The target is bovine angiogenin-2.

Target sequence: QNDAYRGFLRKHYDPSPTGHDDRYCNTMMERRNMTRPCKDTNTFIHGNSDDIRAVCDDRNGEPYRNGLRRSRSPFQVTTCRHRGGSPRPPCRYRAFRANRVIVIRCRDGFPIHLEENFIPPRP

Starting antibody Fv, with heavy (HC) and light (LC) chains each numbered sequentially: VH: QVQLQESGPGLVKPSQTLSLTCSFSGFSLSVSGMNFGWIRQPSGKGLEWLAYIKYDDKKYYNPSLKSRLTISKDTSKNQVSLKITSVTAADTAVYFCARLLTTDFDYWGQGTLVTVSS VL: DIQMTQSTSSLSASVGDRVTITCRASQRVYIFLAWYQQKPGKAVKLLIYYADSLESGVPSRFSGSGSGTDYTLTISSLQQEDFATYFCQQALSPPWTFGQGTKLEIK

A model of the two together, with the target as the first chain:
Amino acid sequence: QNDAYRGFLRKHYDPSPTGHDDRYCNTMMERRNMTRPCKDTNTFIHGNSDDIRAVCDDRNGEPYRNGLRRSRSPFQVTTCRHRGGSPRPPCRYRAFRANRVIVIRCRDGFPIHLEENFIPPRP
Amino acid sequence: QVQLQESGPGLVKPSQTLSLTCSFSGFSLSVSGMNFGWIRQPSGKGLEWLAYIKYDDKKYYNPSLKSRLTISKDTSKNQVSLKITSVTAADTAVYFCARLLTTDFDYWGQGTLVTVSS
Amino acid sequence: DIQMTQSTSSLSASVGDRVTITCRASQRVYIFLAWYQQKPGKAVKLLIYYADSLESGVPSRFSGSGSGTDYTLTISSLQQEDFATYFCQQALSPPWTFGQGTKLEIK
Repeated sequence: QNDAYRGFLRKHYDPSPTGHDDRYCNTMMERRNMTRPCKDTNTFIHGNSDDIRAVCDDRNGEPYRNGLRRSRSPFQVTTCRHRGGSPRPPCRYRAFRANRVIVIRCRDGFPIHLEENFIPPRP
Repeated sequence: QVQLQESGPGLVKPSQTLSLTCSFSGFSLSVSGMNFGWIRQPSGKGLEWLAYIKYDDKKYYNPSLKSRLTISKDTSKNQVSLKITSVTAADTAVYFCARLLTTDFDYWGQGTLVTVSS
Repeated sequence: DIQMTQSTSSLSASVGDRVTITCRASQRVYIFLAWYQQKPGKAVKLLIYYADSLESGVPSRFSGSGSGTDYTLTISSLQQEDFATYFCQQALSPPWTFGQGTKLEIK
């Protein structure tokens, strides 16, 4: 719908991932324009976008701190963390796969921000 | 540079099995993130995706053709192969192999024509 | 399955013209759209990915735009080497599907 949601999808949404390892992270961060400078941490959410949108209401979300919303159901995710060193290309990332709840900010029923500093509780 | 080259039989009789091979240079099939697919184009028609195979050997097929398709790879030969069983005239097309980078095909071969005729 | 429609099958233009080719998806595909160029006897070339990102080595006269279900490829000043067939592809989910193609003929 709007530029914020389109930006969220570019940064955080990969519906049909072709990998889940360090090379995947290096490729995705470059193609999604997050390497000038090298973004420190970025998470890609896999699966159906309607399930992510449902976090913005009671179908799959609940209120969380600071006006954020937490998903009720887990999502398959790949988190890419910069290996350090230079903040400039070439950027090298380490991949972390998880199946976990997500915390997002919503506007007008659409995700606009993913909270990267969320540590999910143990099951 | 990355190069892809299809090879195929040129002519196949109806009911036989069509076998295609894609050979690669400039990279190794064992490299993670290297995923490859097959797309075909009948004369005067659009492109039809057939299958792709991921670096971890997971395989995906177009549901409309799934029962007749087999995709495989041989990393030692740097090759990906496609077989189509029980071919008919409807399988006459130019066949392309292509690399699937994320969800789009960034390198394509030049294509090989396969004709199904008695 | 997501159907991709290019309603114009053939388009004629002169060198120097601004050309727009359109593509419509049967459902929302957001940023997940790619454009390809096909010339007879040559490998198909990726032009645009993620709706508006220019592939490396593609001339800057090519641009992509659109969102939701309606997408366009624009060539700002047509060159003789741009005579080709152009295809869109939805990149949201398999099965990967393509538009029927638009053949660009140079007068």

All structures and binding outcomes here are computed predictions, not experimental measurements.

## Design 1: LC framework

Against the target, the LC Y49M form is predicted to perform far worse than the starting design, our first baseline. The tyrosine rests against target R31, whereas the methionine variant has no reliable binding pose. A flat ring probably supports arginine better than a flexible chain does.

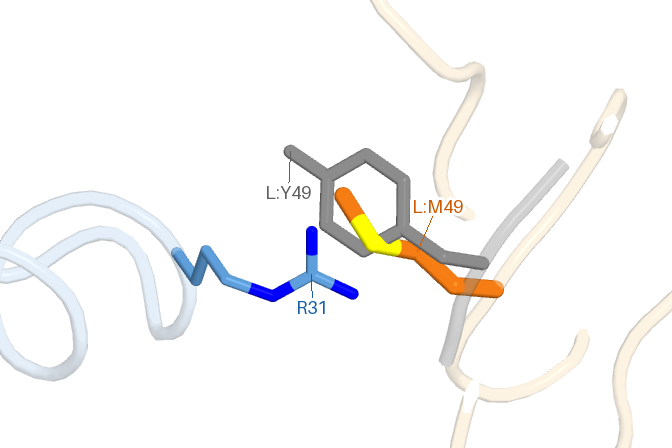
LC Y49M beside target R31, with the old side chain gray, the new one orange and the target blue. Here and below, any dashes link polar atoms that lie close in one sampled model; the text goes by what most predictions agree on, which may be fewer bonds.

## Design 2: CDR-H1 and H2

With HC G33D/N35G/K54Q in place, predicted engagement is worse than the baseline's. HC D33 hydrogen-bonds to target T27 and HC Q54 to the backbone of target T18, while HC G35 gives up a faint contact with T18. Nearby, HC S32 loses its hydrogen bond to target D21, and HC V31 and L101 lose packing, which may outweigh the gains.

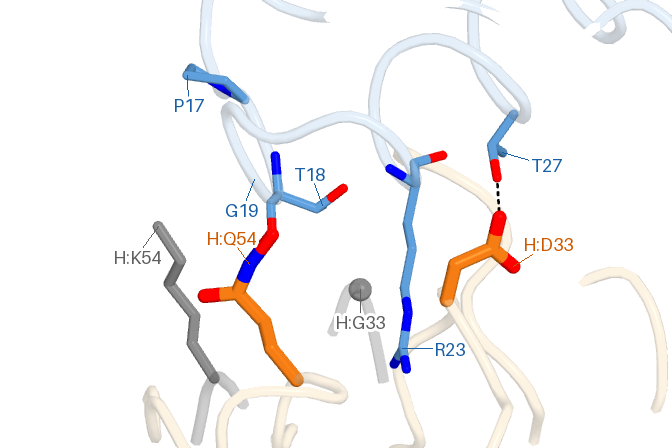
HC K54Q/G33D near target T18, R23 and T27.

## Design 3: CDR-H1 and H3

The HC L29G/G33S/D104E variant is predicted to bind tighter than the baseline. HC S33 sits against target R23, which glycine only grazed, and HC E104 preserves the salt bridge to target R31. HC position 29 has no lasting contact either way. The contacts don't clearly explain the gain, but all three mutations carry forward.

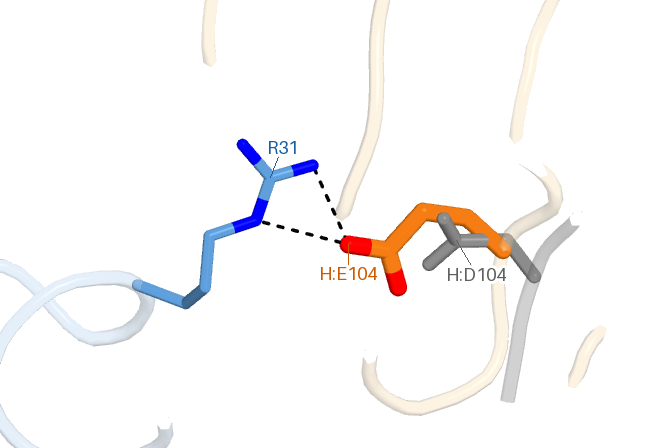
HC D104E beside target R31.

## Design 4: Tryptophans and a glutamate

The predicted outcome of HC S33W with LC I31E/Y49W is a large loss. In the baseline, HC S33 contacts target R23, LC I31 lies against target R6, L9 and R10, and LC Y49 meets target R31. The variant cannot be placed reliably. The bulky tryptophans may not fit, though no single mutation can be blamed.

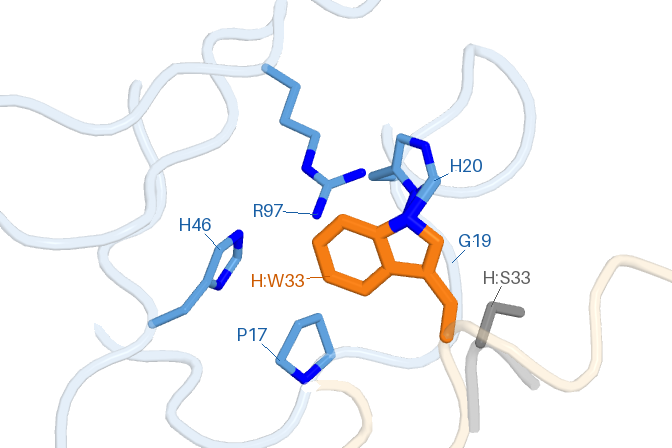
HC S33W near target P17, H20 and H46, with the old binder overlaid on the new pose.

## Design 5: Serine in CDR-H3

Against the target, HC T102S is predicted to perform worse than the baseline. Threonine touches target M28 and R31; serine keeps M28 and adds a hydrogen bond to target D14, but lets go of R31. Neighboring HC L101 also loses target T27, so the new polar contacts may not repay the lost packing.

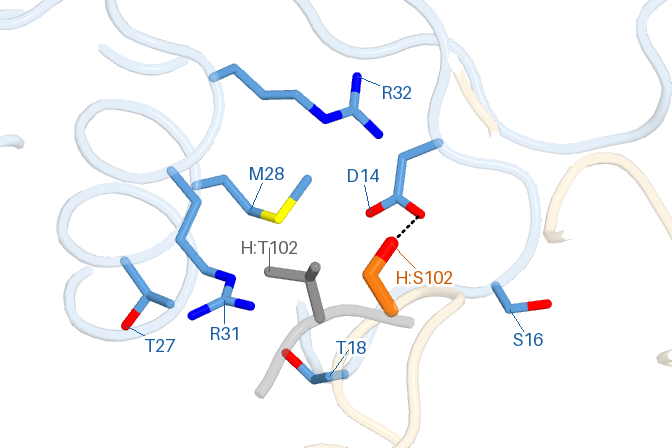
HC T102S among target D14, M28 and R31.

## Design 6: CDR-H2 and L1

With HC Y55L and LC F32H in place, modelled engagement is far worse than the baseline's. HC Y55 had covered target G19, D21 and R23, hydrogen-bonding to D21, while LC F32 lay against target Y13 and P15. No trustworthy pose emerges, suggesting that at least one of the original rings matters.

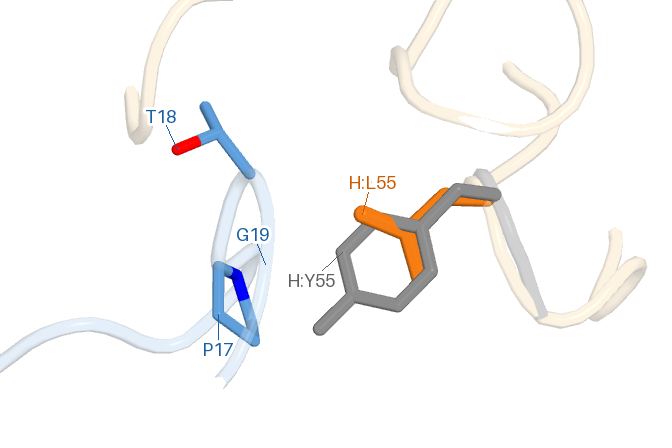
HC Y55L near target P17, T18 and G19, with the old binder overlaid on the new pose.

## Design 7: CDR-H2, H3 and L3

Compared with the baseline, HC K54R/T102S with LC P94L is predicted to bind slightly tighter. The pose shifts, and HC R54 hydrogen-bonds to the target backbone at P15 and H46, where lysine reached P17. HC S102 trades packing for hydrogen bonds to target D14, R32 and the S16 backbone. LC L94 makes no stable contact, where proline grazed target S16.

Since HC T102S hurt on its own, its value seems to depend on the accompanying mutations and the pose. All three join the baseline.

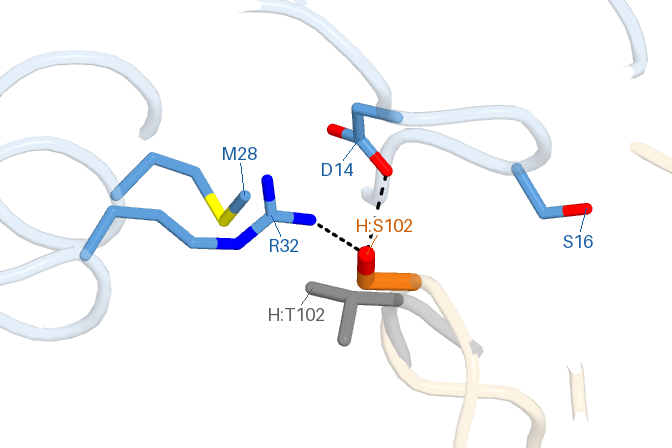
HC T102S near target D14, S16 and R32, with the old binder overlaid on the new pose.

## Design 8: CDR-H2 and H3

HC R54S/S102N/T103M brings a large predicted loss of engagement. HC N102 keeps serine's hydrogen-bond partners, and HC M103 touches target P15 as threonine did. HC S54, however, no longer reaches the target backbone at P15 and H46. That is the likeliest cause, although it isn't isolated here.

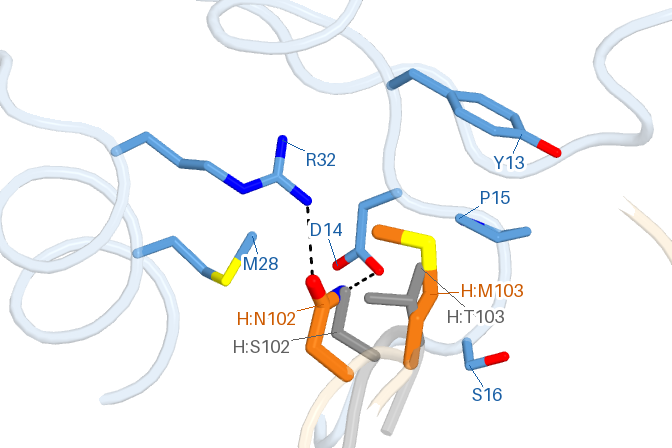
HC S102N/T103M near target D14, P15, S16 and R32.

## Design 9: CDR-H1, L1 and L2

The form carrying HC N35M and LC R28S/Y50Q is expected to perform worse than the baseline. HC M35 lies along target S16 to T18, but lacks the amide that hydrogen-bonded to that backbone. LC Q50 only skims target R31 and R32, which tyrosine held. LC S28 removes a positive charge near target R6 and loses contact with target N2. Any relief from repulsion apparently fails to cover these losses.

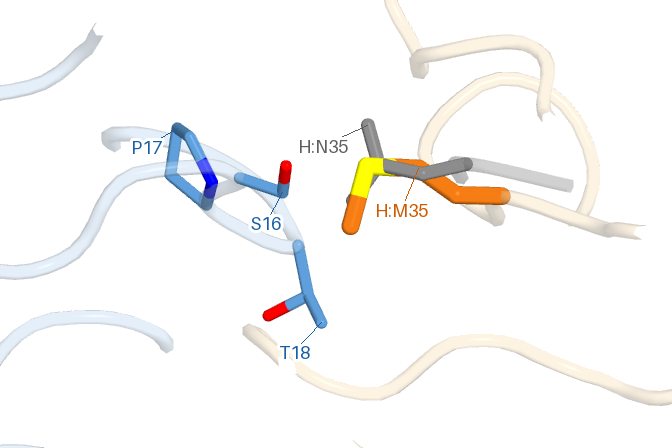
HC N35M beside target S16, P17 and T18.

## Design 10: CDR-H1 and L2

With HC S33H and LC Y50Q in place, the target is predicted to be engaged about as well as by the baseline. HC H33 hydrogen-bonds to target R23 instead of the T18 backbone. LC Q50 exchanges tyrosine's hold on target R31 and R32 for a hydrogen bond to the R31 backbone. The trades may cancel, and neither mutation is kept.

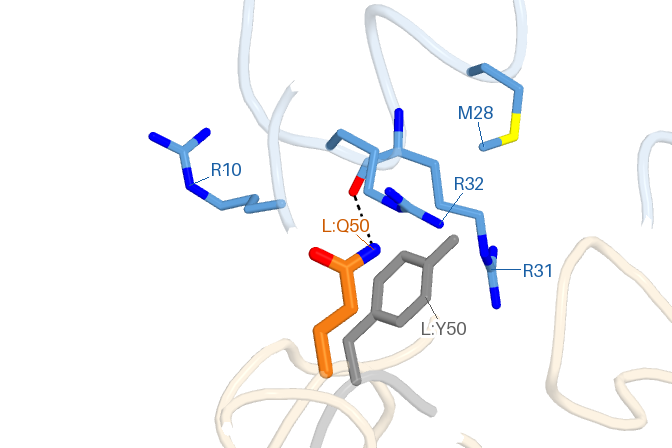
LC Y50Q near target R10, R31 and R32.

## Design 11: Isoleucine in CDR-L1

The LC Y30I variant is predicted to bind more weakly than the baseline. Isoleucine still meets Y5, R6 and L9 on the target's N-terminal helix, but loses tyrosine's packing and hydrogen bond with target N2. Hydrophobicity alone seems insufficient, and the ring's reach probably helps.

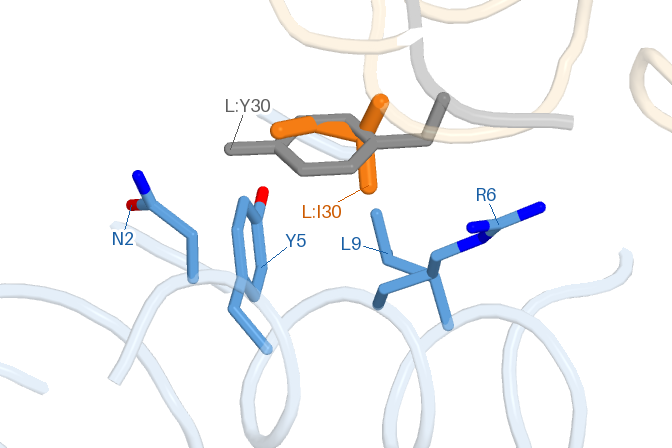
LC Y30I beside target N2, Y5, R6 and L9.

## Design 12: Lysine in CDR-L3

The predicted outcome of LC S93K is an improvement on the baseline. Serine's hydrogen bond to target D50 becomes a salt bridge. Pairing opposite charges plausibly explains the gain, even though LC Y30 loses its hydrogen bond to target N2. The lysine carries forward.

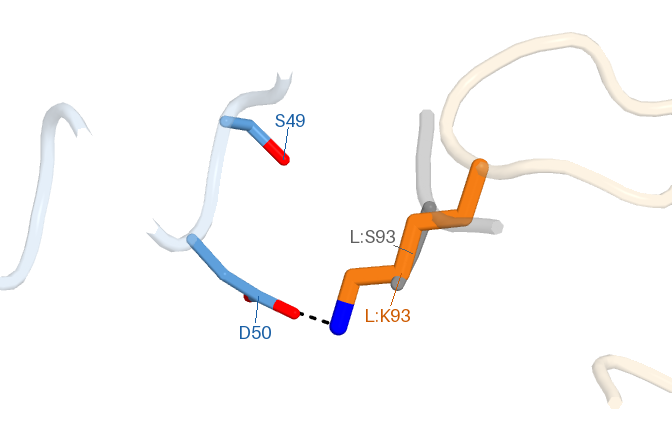
LC S93K beside target S49 and D50.

## Design 13: CDR-L1 and L2

Against the target, LC R28W/Y30L/E55D is predicted to perform far worse than the baseline. LC W28 picks up target Q1, but LC L30 retains only target Y5, losing R6 and L9. The shorter LC D55 drops glutamate's salt bridge to target R31. Reduced reach at both sites may contribute.

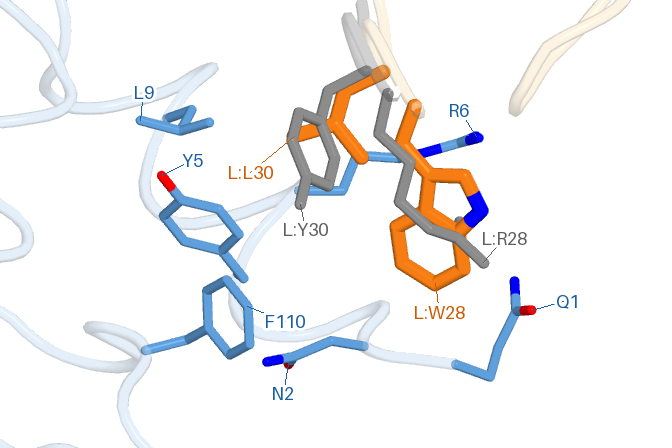
LC Y30L/R28W near target Q1, Y5, R6 and L9.

## Design 14: LC aromatics

With LC Y30I/F32I/Y49D in place, computed engagement falls far below the baseline's. LC I30 leaves the target's N-terminal helix, while LC I32 keeps target L9 and Y13. LC D49 replaces ring packing with a salt bridge to target R31. That attractive pairing apparently cannot offset removing these aromatics together.

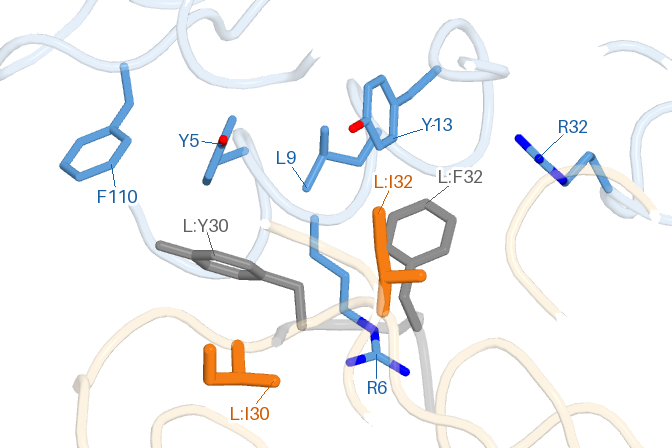
LC F32I/Y30I near target Y5, L9 and Y13.

## Design 15: CDR-L2 and L3

Set against the baseline, LC Y50F/L92I is predicted to bind more weakly. Lacking a hydroxyl, LC F50 loses the hydrogen bond to target R32, and it also leaves R31. LC I92 loses a backbone hydrogen bond to target Y13, and neighboring LC K93 loses its salt bridge. Even conservative swaps may unsettle a loop.

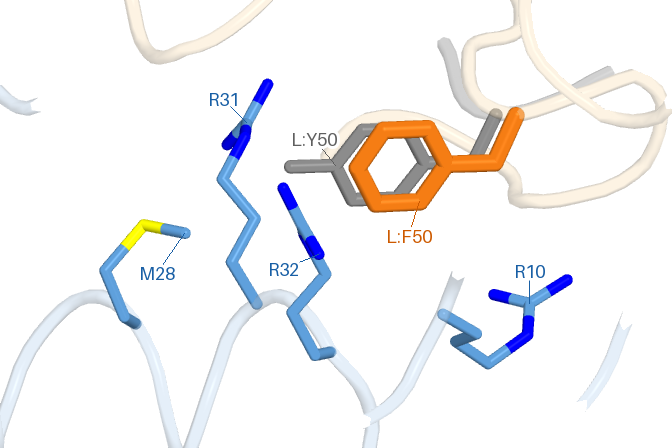
LC Y50F near target R10, R31 and R32.

## Design 16: CDR-H3 and L1

HC S102H with LC I31E brings a predicted improvement in engagement. In a shifted pose, HC H102 keeps the bonds to target D14 and S16, gives up R32, and nestles among target Y24, M28 and R31. LC E31 leaves target R10 but forms a salt bridge with target R6. Fuller packing and charge pairing could both contribute, and both mutations are kept. LC I31E also appeared in design 4, so that loss probably depended on its partners.

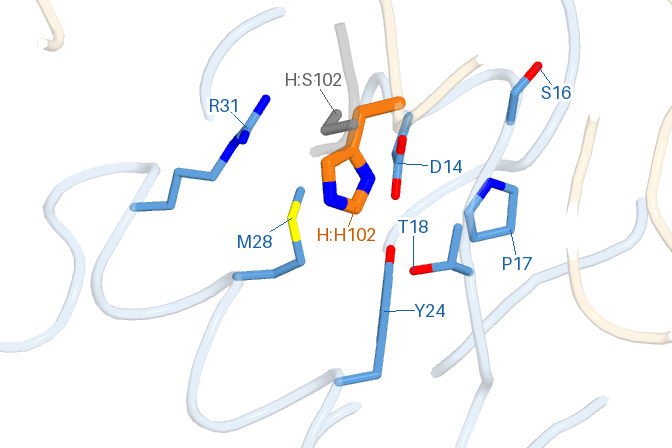
HC S102H among target D14, S16, Y24, M28 and R31.

## Design 17: Hydrophobic swaps

The form with HC R54F and LC E31I/A91F is predicted to perform far worse than the baseline. The pose moves, and HC F54 touches target S16 but cannot replace arginine's bonds to the target backbone. LC I31 forfeits the salt bridge to target R6, and LC F91 loses the backbone hydrogen bond to target Y13. Greasy surface seems a poor substitute for these polar contacts.

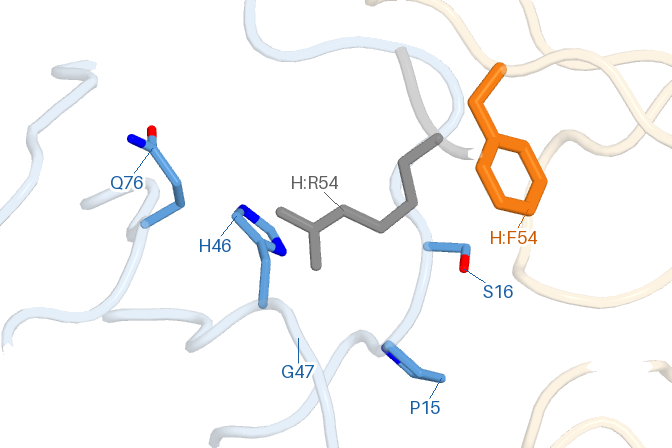
HC R54F near target P15, S16 and H46.

## Design 18: HC positions 35 and 54

The predicted outcome of HC N35D/R54Y is a large loss. In the baseline, HC N35 bonds to the target backbone at S16 and P17, and HC R54 at P15 and H46. The variant has no dependable pose. Aspartate cannot donate hydrogen bonds as asparagine does, and tyrosine offers fewer than arginine, which may explain the result.

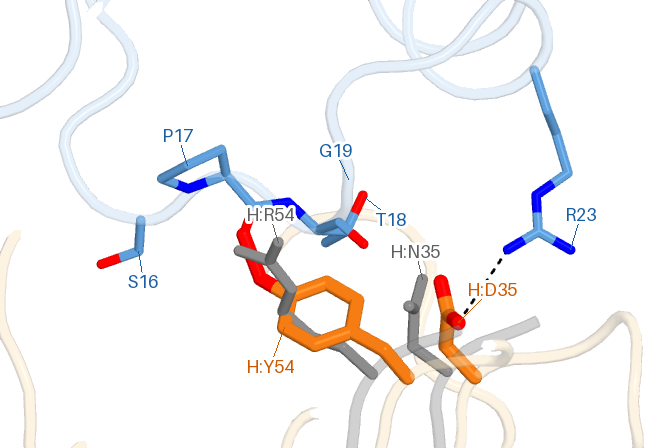
HC R54Y/N35D near target S16, P17 and T18, with the old binder overlaid on the new pose.

## What the predictions favor

The best design is design 16, which carries HC L29G/G33S/K54R/T102H/D104E and LC I31E/S93K/P94L. It is predicted to bind far better than the start, with a confidently modelled interface.

Its sequence: VH: QVQLQESGPGLVKPSQTLSLTCSFSGFSGSVSSMNFGWIRQPSGKGLEWLAYIRYDDKKYYNPSLKSRLTISKDTSKNQVSLKITSVTAADTAVYFCARLLHTEFDYWGQGTLVTVSS VL: DIQMTQSTSSLSASVGDRVTITCRASQRVYEFLAWYQQKPGKAVKLLIYYADSLESGVPSRFSGSGSGTDYTLTISSLQQEDFATYFCQQALKLPWTFGQGTKLEIK

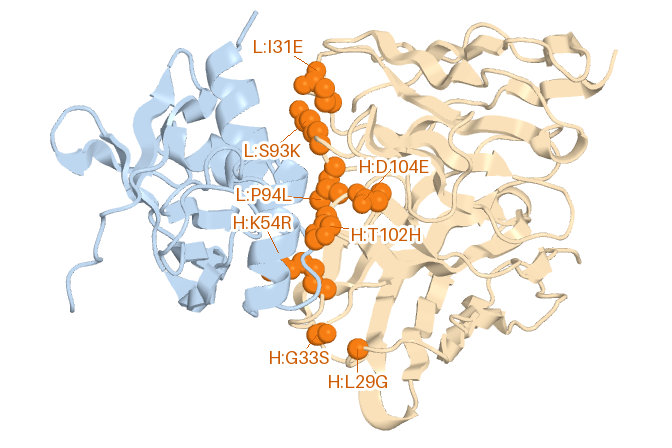
The final complex, with the target pale blue, the binder pale orange and side chains that differ from the start as orange spheres.

On the heavy chain, the predictions favor hydrogen-bond donors facing the exposed backbone around target P15 to P17: asparagine at HC 35 and arginine at HC 54. Histidine at HC 102 combines a bond to target D14 with packing against target Y24, M28 and R31. The evidence for these choices comes from combined mutations, so their individual shares remain uncertain.

On the light chain, they favor aromatic rings: LC Y30 and F32 around the target's N-terminal helix, and LC Y49 against target R31. Single mutations support the two tyrosines directly. Complementary charges complete the interface, with glutamates at HC 104 and LC 31 facing target R31 and R6, respectively. Lysine at LC 93 is favored beside target D50, although the final pose shows packing there rather than a salt bridge.

The predictions argue against replacing those rings with smaller side chains, stripping donors from HC 35 and 54, or accepting a new hydrogen bond or salt bridge without checking what packing is lost around it.